The target is the basal-body rod modification protein FlgD from Kiloniellaceae: MTIGSIANAASSNNSTTALNKLSNDLDSFLLILTTQLQNQDPLSPMDSSEFTNQLVQFANVEQAIQQSGYLENLVNLQKSNEVIGAVSYVGKTVEVDHNEFHKEADSGATLKYTLPEGARSATLLVMDDKNDVVSIVPVDAKTGEGSYEWDGKNASGDHFPSGAYSFQINAVDDNNNAIVEGVTYASSGKVTGVEYGDGKTILQMGSVQVDLSKVKAVTESSAQGS

The starting binder is a nanobody: EVQLVESGGGLVQPGGSLRLSCAASGFTDSRYIMAWFRQAPGKEREGVSGIESLLGSRYYADSVKGRFTISSDNAKNTVYLQMNSLRPEDTAVYYCARDRGNQLKKNLEDDMDYWGKGTLVTVSS

Predicted starting complex, target first:
């Protein structure tokens, strides 16, 4: 990727398309006007007020298109700056409002969540990338922030494979009804890359992709150099 | 060939009860959500109740809490909706739906992969 490639990819076609349409309309207007002048119809003299109004209207439209083009350029520059800033996250650990995380081969993960009022009991589930449950653990149903340290190991003490995992909280109230809103999730991981597409800046966190807007905190990597 | 078949609808007087059944066949997923939705004439379809297969967690819309009970019989691959204290506003076509997803949430309809044909419940004098 080059800086020129980013600028070209961020360019909007809306202003170019509008300018092309205006140019075609103006060329058509000038052709008609020239034809009328060459034929010199004395019974239909051109009204200078109507001509002047048409020119003012074209100028107003051109000015609006230029202003729109400047705004598009500003938005594109801001998006490019966002991507450049996000690249500085590469190698750093971020905390994201997201329930997916990347498990390293020899470690687990810290899984954070919040519970709304009314939870009588809560169960944390960890799932692999095939949505199969690999861990089921009761957690404290206390309202507010909670945390669980998942060791990443099966019953034999061996680590599950590295890769994408997810977690969720199944909480119930005093009537054993599921609490279906008010639960939030957060996880941490090392940023391994940045992508831009569909108007969004995406952080790569190992095998997981997270929208930049989900980042809560950024810290220096505290891993021992690996 | 996956299929959801509802049954148990009918005409009942206000205050009465009905039990709806949804038999699921052809599904191999071990984790799923089954839910009941309803659509009254001239209204948008709304979620009624749902049940999650792994832990049996259940969800009820506020309008039916305390009156409706969802349950499942995994051996028969069937989900039930027991509807008690029925009111005229419960009149609707009731649909069974199934999601290959994994979590009950407020807007279940957006995630449902499979739908039954529906069964009509009429609550009238």
């Amino acid at each position: 990727m080059t800086i020129g490639s980013i600028a070209n990819a961020a360019s909007s076609n809306n202003s170019t398309t509008a300018l092309n349409k205006l140019s075609n309309d103006l060329d058509s207007f000038l052709l008609i006007l020239t034809t009328q002048l060459q034929n010199q119809d004395p019974l239909s003299p051109m009204d200078s007020s109507e001509f002047t109004n048409q020119l003012v209207q074209f100028a107003n439209v051109e000015q609006a298109i230029q202003q729109s083009g400047y705004l598009e350029n500003l938005v594109n520059l801001q998006k490019s700056n966002e991507v450049i800033g996000a690249v500085s996250y590469v190698g750093k650990t971020v905390e994201v409002d997201h329930n997916e995380f990347h498990k390293e081969a020899d470690s687990g993960a810290t899984l954070k969540y919040t519970l709304p009022e009314g939870a009588r009991s809560a169960t944390l589930l960890v799932m692999d990338d095939k949505n199969d449950v690999v861990s089921i653990v009761p957690v404290d149903a206390k309202t507010g922030e909670g945390s669980y340290e998942w060791d990443g190991k099966n019953a034999s003490g061996d680590h599950f494979p590295s890769g994408a995992y997810s977690f969720q909280i199944n909480a119930v109230d005093d009537n054993n009804n599921a609490i279906v809103e008010g639960v939030t999730y957060a996880s941490s991981g090392k940023v391994t890359g940045v992508e831009y597409g569909d108007g969004k800046t995406i952080l790569q966190m190992g095998s997981v992709q997270v929208d930049l807007s989900k980042v809560k905190a950024v810290t220096e990597s505290s891993a021992q150099g690996s | 060939e996956v299929q959801l078949v509802e049954s148990g609808g009918g005409l009942v007087q206000p205050g009465g009860s009905l039990r709806l059944s949804c038999a699921a066949s052809g599904f191999t997923d071990s984790r799923y959500i089954m839910a009941w939705f309803r659509q009254a004439p001239g209204k948008e379809r709304e979620g009624v109740s749902g049940i999650e297969s792994l832990l049996g967690s259940r969800y009820y819309a506020d309008s039916v809490k305390g009156r409706f009970t969802i349950s499942s019989d995994n051996a028969k691959n069937t989900v039930y909706l027991q509807m008690n204290s029925l009111r005229p506003e419960d009149t609707a076509v009731y649909y069974c739906a199934r999601d290959r997803g994994n979590q009950l949430k407020k807007n279940l309809e957006d995630d449902m992969d499979y739908w039954g044909k529906g069964t009509l419940v009429t609550v009238s004098s």

The site spans FlgD strands carrying Leu125, Gln168, Asn170 and Tyr185, and two loops, Lys130 to Val133 and Asn176 to Glu181. The nanobody meets it mostly with CDR2 and CDR3. Numbering is sequential along each chain, not an antibody scheme.

All structures and outcomes here are a model's predictions, plausible but untested by experiment. Each step mutates the reference, meaning the best nanobody so far.

We begin with Ser57→Ile in CDR2, where the serine only grazes target Val172 and Ala178. The mutation is predicted to be very harmful. The model can no longer place the nanobody reliably, so no contacts explain why.

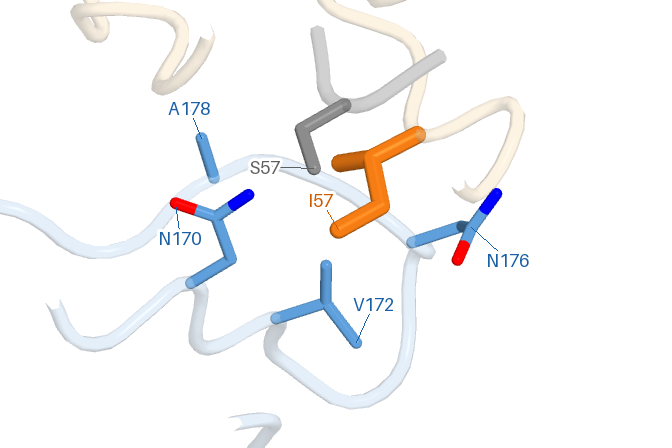
Ser57→Ile, with the old side chain in gray, the new one in orange, and target Asn170, Val172 and Ala178 in blue. Only one of the repeated predictions is pictured each time, with dashes for its possible hydrogen bonds; the text counts only contacts that most of the models share.

Next comes Glu52→Arg/Lys106→Arg. Glu52 in CDR2 brushes target Asn170, while Lys106 in CDR3 forms a salt bridge with target Glu181. This pair is also predicted to be very harmful, leaving no dependable complex. Arginine keeps the charge at 106 but reverses it at 52, and its bulk could be a problem at either.

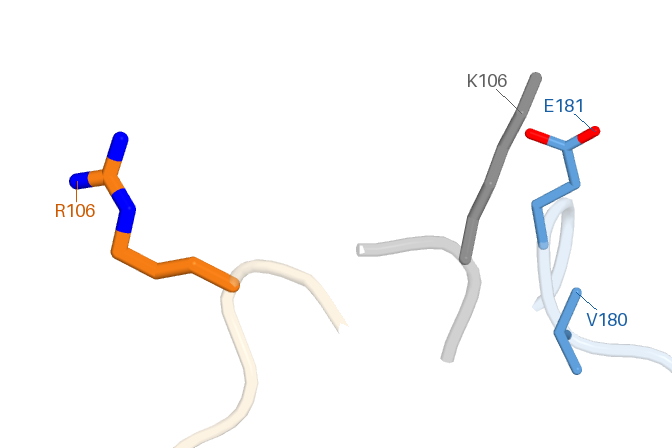
Lys106→Arg near target Val180 and Glu181, with the variant overlaid on the reference pose.

Gln103→Thr changes a CDR3 residue that rests against target Gln168 and hydrogen-bonds to target Tyr185 and the backbone of Ile169. The prediction is that it is very harmful, and the nanobody's placement becomes uncertain. Threonine is probably too short to reach both hydrogen-bond partners.

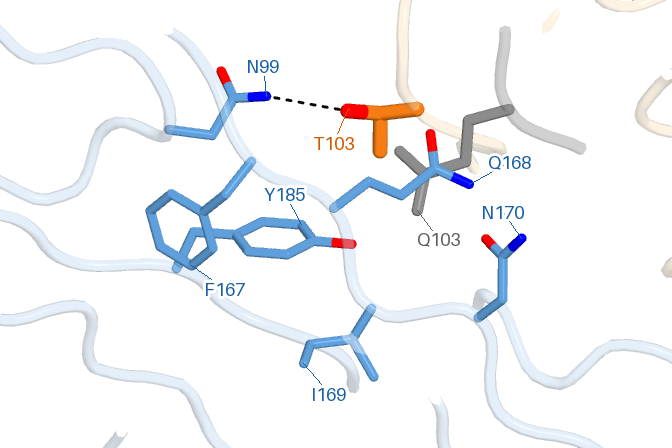
Gln103→Thr among target Gln168, Ile169, Asn170 and Tyr185.

Still on the starting design, Glu52→Gln alters the light contact with target Asn170. It is predicted to be helpful, and becomes the reference. Gln52 touches that asparagine just as lightly, so the contact doesn't explain the gain. A neutral amide of similar size may be easier to accommodate here than a charge.

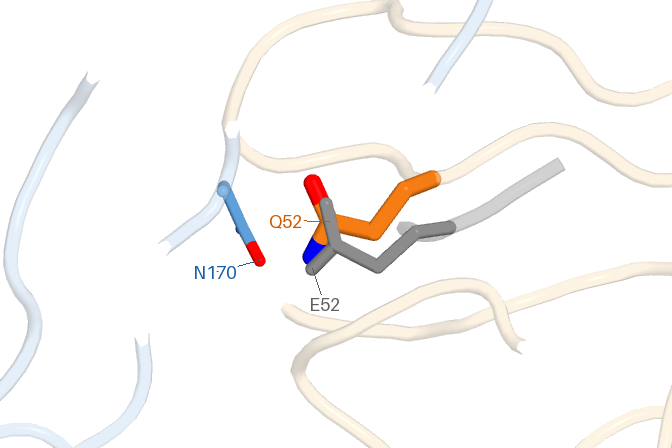
Glu52→Gln beside target Asn170.

Asn102→Thr/Leu104→Phe changes two CDR3 residues. In the reference, Asn102 hydrogen-bonds to target Asn131 and, through its backbone, to target Asn170, while Leu104 lies against target Ala178. Together the mutations are predicted to be helpful, and both carry forward.

Thr102 keeps the backbone bond and adds side-chain and backbone bonds to target Gln168, and Phe104 stays on Ala178. Binder Tyr60 gains a backbone bond to target Asn177, though other contacts go, including binder Arg31's salt bridge to target Asp132. The new bonds, the broader aromatic surface or both could account for the gain.

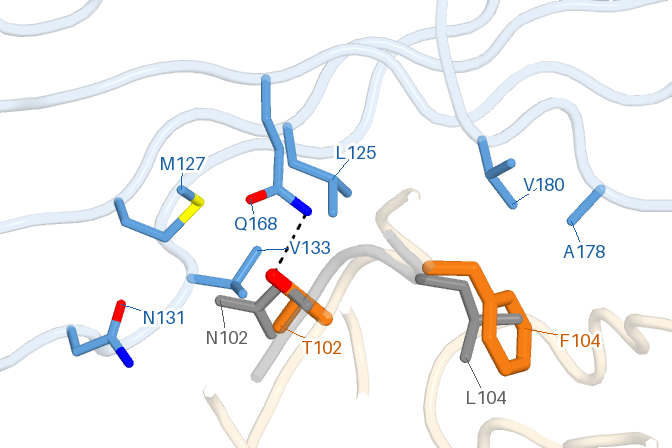
Asn102→Thr/Leu104→Phe with target Leu125, Asn131, Gln168, Ala178 and Val180.

Ser30→Arg/Phe104→Leu alters a CDR1 serine with no lasting target contact and puts leucine back against target Ala178. This step is predicted to be harmful. Arg30 finds no steady partner, Leu104 still touches the alanine, and the binder loses Tyr60's bond and Leu54's contact with target Leu125. Phenylalanine may seat the nanobody better, though the arginine could share the blame.

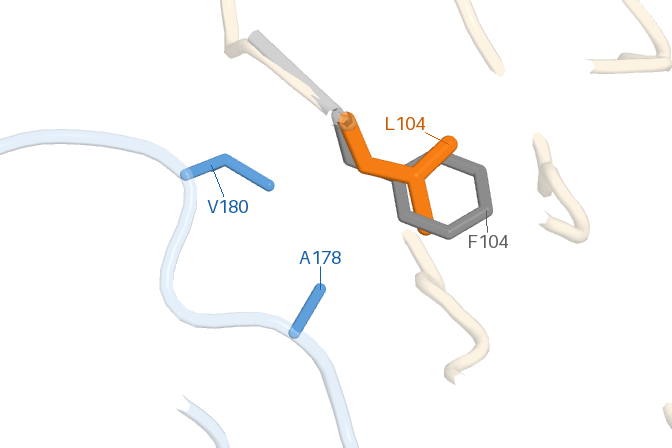
Phe104→Leu next to target Ala178 and Val180.

Thr102→Val replaces the hydroxyl that bonds to target Gln168 with a methyl group. The model predicts a harmful effect. Valine contacts target Leu125 and keeps the backbone bond to Asn170, but both bonds to Gln168 disappear. Among other shifts, binder Gln103 loses its bond to target Ile169. Since valine and threonine are so alike in shape, the hydroxyl probably matters.

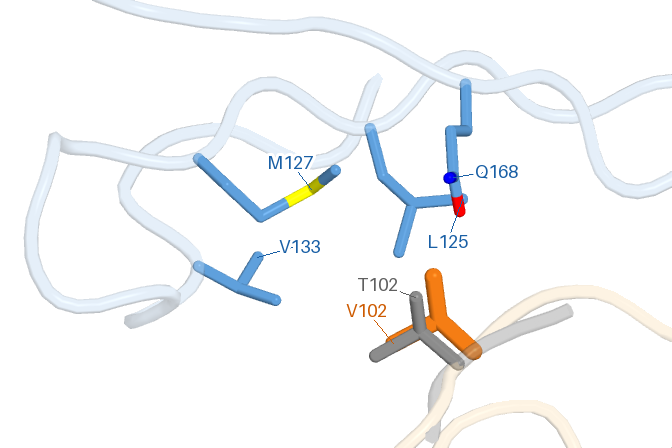
Thr102→Val with target Leu125, Met127, Val133 and Gln168.

In CDR1, Arg31→Tyr replaces a side chain that hydrogen-bonds to the backbone of target Asn131. It is predicted to be very harmful. Tyrosine settles against target Val133 without making that bond, and binder Arg100's salt bridge and Tyr60's backbone bond are lost too. This target loop, with its acidic Asp132, may prefer a positively charged donor to a ring.

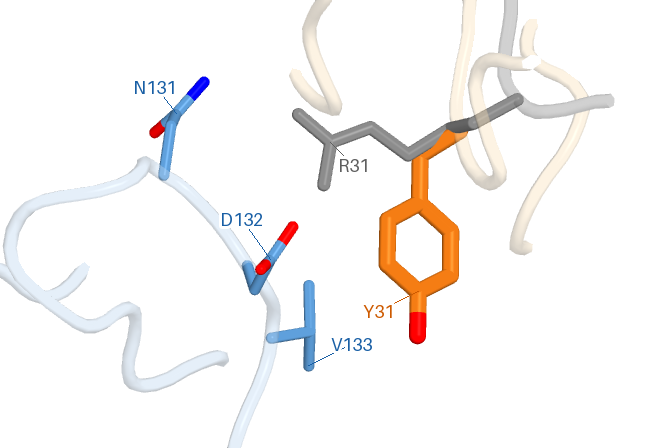
Arg31→Tyr beside target Asn131, Asp132 and Val133.

Arg100→Leu mutates the CDR3 residue that forms a salt bridge with target Asp132. Here too the predicted effect is very harmful. Leucine makes no stable contact with FlgD, probably because a shorter, nonpolar side chain has little to offer this polar loop.

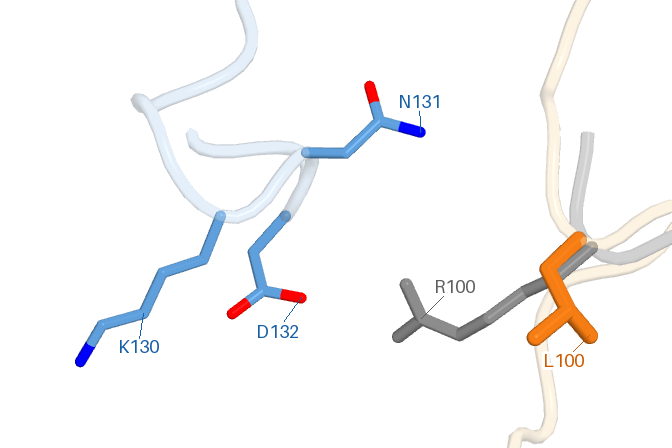
Arg100→Leu near target Lys130, Asn131 and Asp132.

Thr102→Leu revisits the threonine bonded to target Gln168 and Asn170. The mutation is predicted to be very harmful. Leucine keeps both backbone bonds and reaches target Leu125, but the side-chain bond is gone, as is binder Arg100's salt bridge. Its extra bulk may shift the neighboring stretch of CDR3.

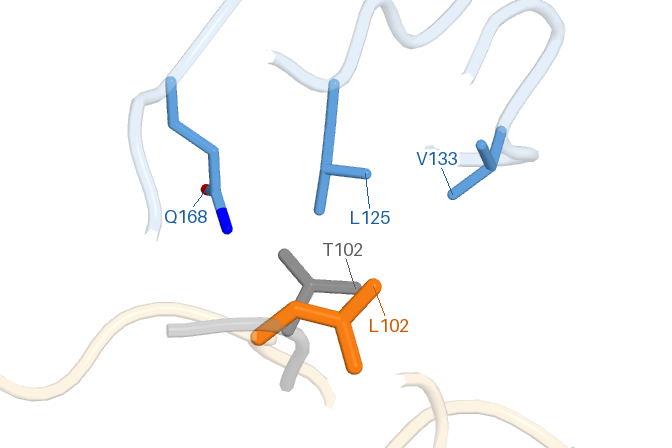
Thr102→Leu with target Leu125, Val133 and Gln168.

Thr102→Ile swaps the same hydrogen-bonded threonine for a larger residue that also branches near the backbone. Again, the model predicts a very harmful change. Isoleucine nestles against target Leu125, Met127 and Val133 but makes none of threonine's hydrogen bonds. More hydrophobic contact apparently cannot make up for them.

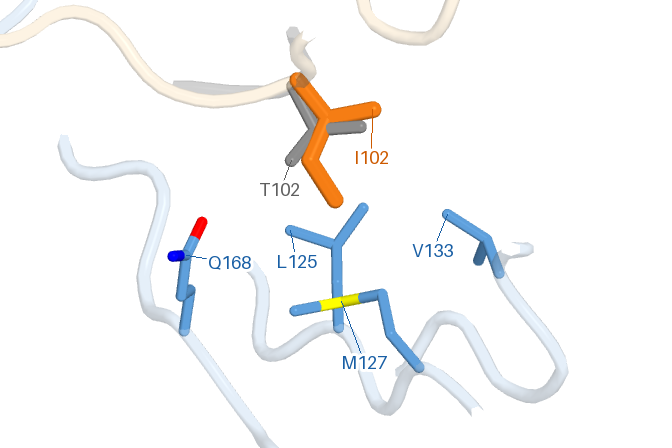
Thr102→Ile among target Leu125, Met127, Val133 and Gln168.

Gln103→Arg/Lys106→Ile replaces the glutamine bonded to target Ile169 and Tyr185 and the lysine paired with target Glu181. The combination is predicted to be very harmful, and yields no trustworthy binding geometry. Isoleucine cannot form a salt bridge and arginine may not fit glutamine's spot, but their effects can't be separated.

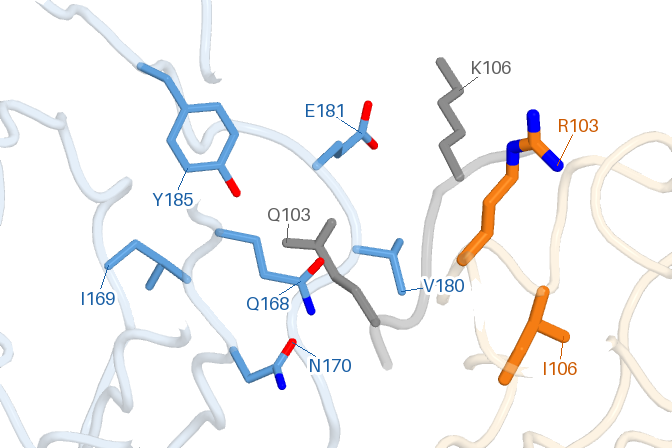
Gln103→Arg/Lys106→Ile overlaid on the reference pose, with target Gln168, Ile169, Glu181 and Tyr185.

Ser57→Ile now returns, on a reference carrying Gln52, Thr102 and Phe104, in which the serine has no persistent target contact. This time it is predicted to be helpful, and it joins the reference. Isoleucine fits against target Asn170, Val172 and Ala178. Binder Tyr59 also reaches that alanine, and binder Arg100 adds a bond to the backbone of target Asn131. Binder Thr102 trades its backbone bond to target Gln168 for contact with Leu125.

The same mutation was very harmful in the first prediction, so its value depends on the background. The intervening mutations may position CDR2 so that isoleucine fits, though we can't tell which is responsible.

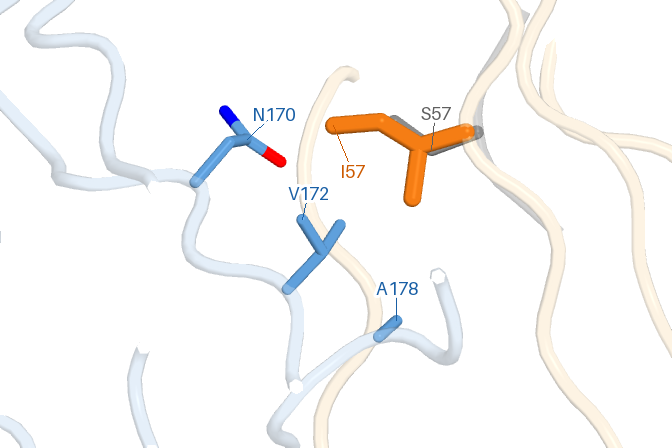
Ser57→Ile with target Asn170, Val172 and Ala178.

Arg100→Trp/Lys105→Arg changes the arginine that holds target Asn131 and Asp132, along with a CDR3 lysine that skims target Val180. The pair is predicted to be harmless but no improvement, so the reference stays. Trp100 lies against the asparagine, and Arg105 remains marginal. The large ring may make up for the lost polar bonds in a way leucine could not, although Arg105 might contribute.

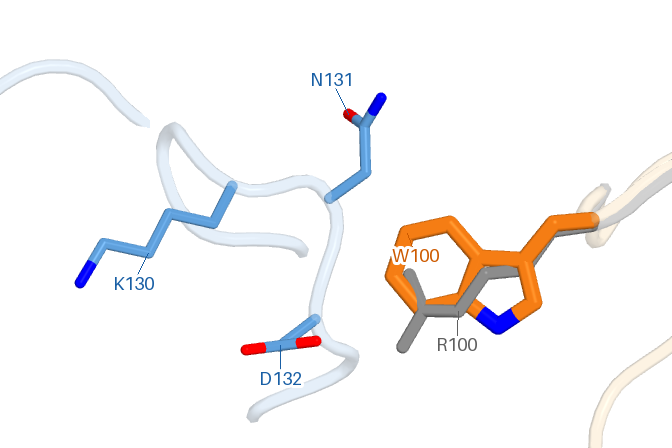
Arg100→Trp beside target Lys130, Asn131 and Asp132.

The best design overall carries Glu52→Gln/Ser57→Ile/Asn102→Thr/Leu104→Phe. It is predicted to be far better than the start, with a confidently modelled interface.

Its sequence is: EVQLVESGGGLVQPGGSLRLSCAASGFTDSRYIMAWFRQAPGKEREGVSGIQSLLGIRYYADSVKGRFTISSDNAKNTVYLQMNSLRPEDTAVYYCARDRGTQFKKNLEDDMDYWGKGTLVTVSS

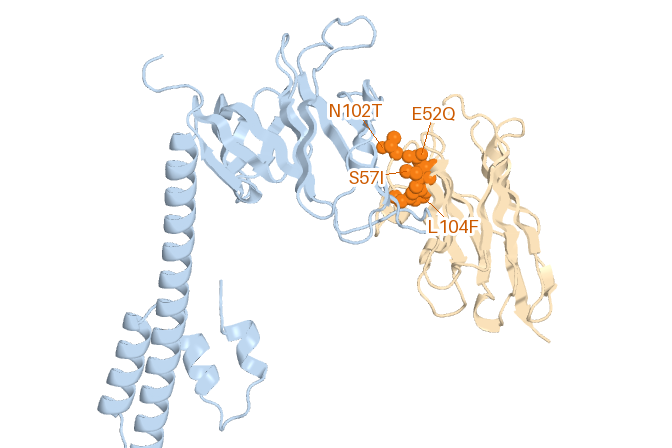
The whole final complex, with FlgD in pale blue, the nanobody in pale orange and the mutated side chains as orange spheres.

So what does FlgD want from a binder? The predictions favor a CDR3 that hydrogen-bonds to the target's strands, with a small hydroxyl-bearing threonine at 102 for Gln168 and a glutamine at 103 for Ile169 and Tyr185. They also favor hydrophobic side chains around these bonds: binder Ile57 and probably Phe104 against target Ala178, with Ile57 helping only in the improved background. Binder Leu54, Leu55 and Tyr59 add packing but were never varied.

Along the target's loops, the predictions favor keeping binder Arg31 for Asn131, Arg100 for Asp132 and, less certainly, Lys106 for Glu181. Tryptophan appears tolerable at 100, and neutral glutamine is preferred to glutamate at 52. They argue against aliphatic residues at 102, leucine at 100, tyrosine at 31 and shortening 103 to threonine. At 31 and 102 in particular, added packing looks like a poor trade for a hydrogen bond.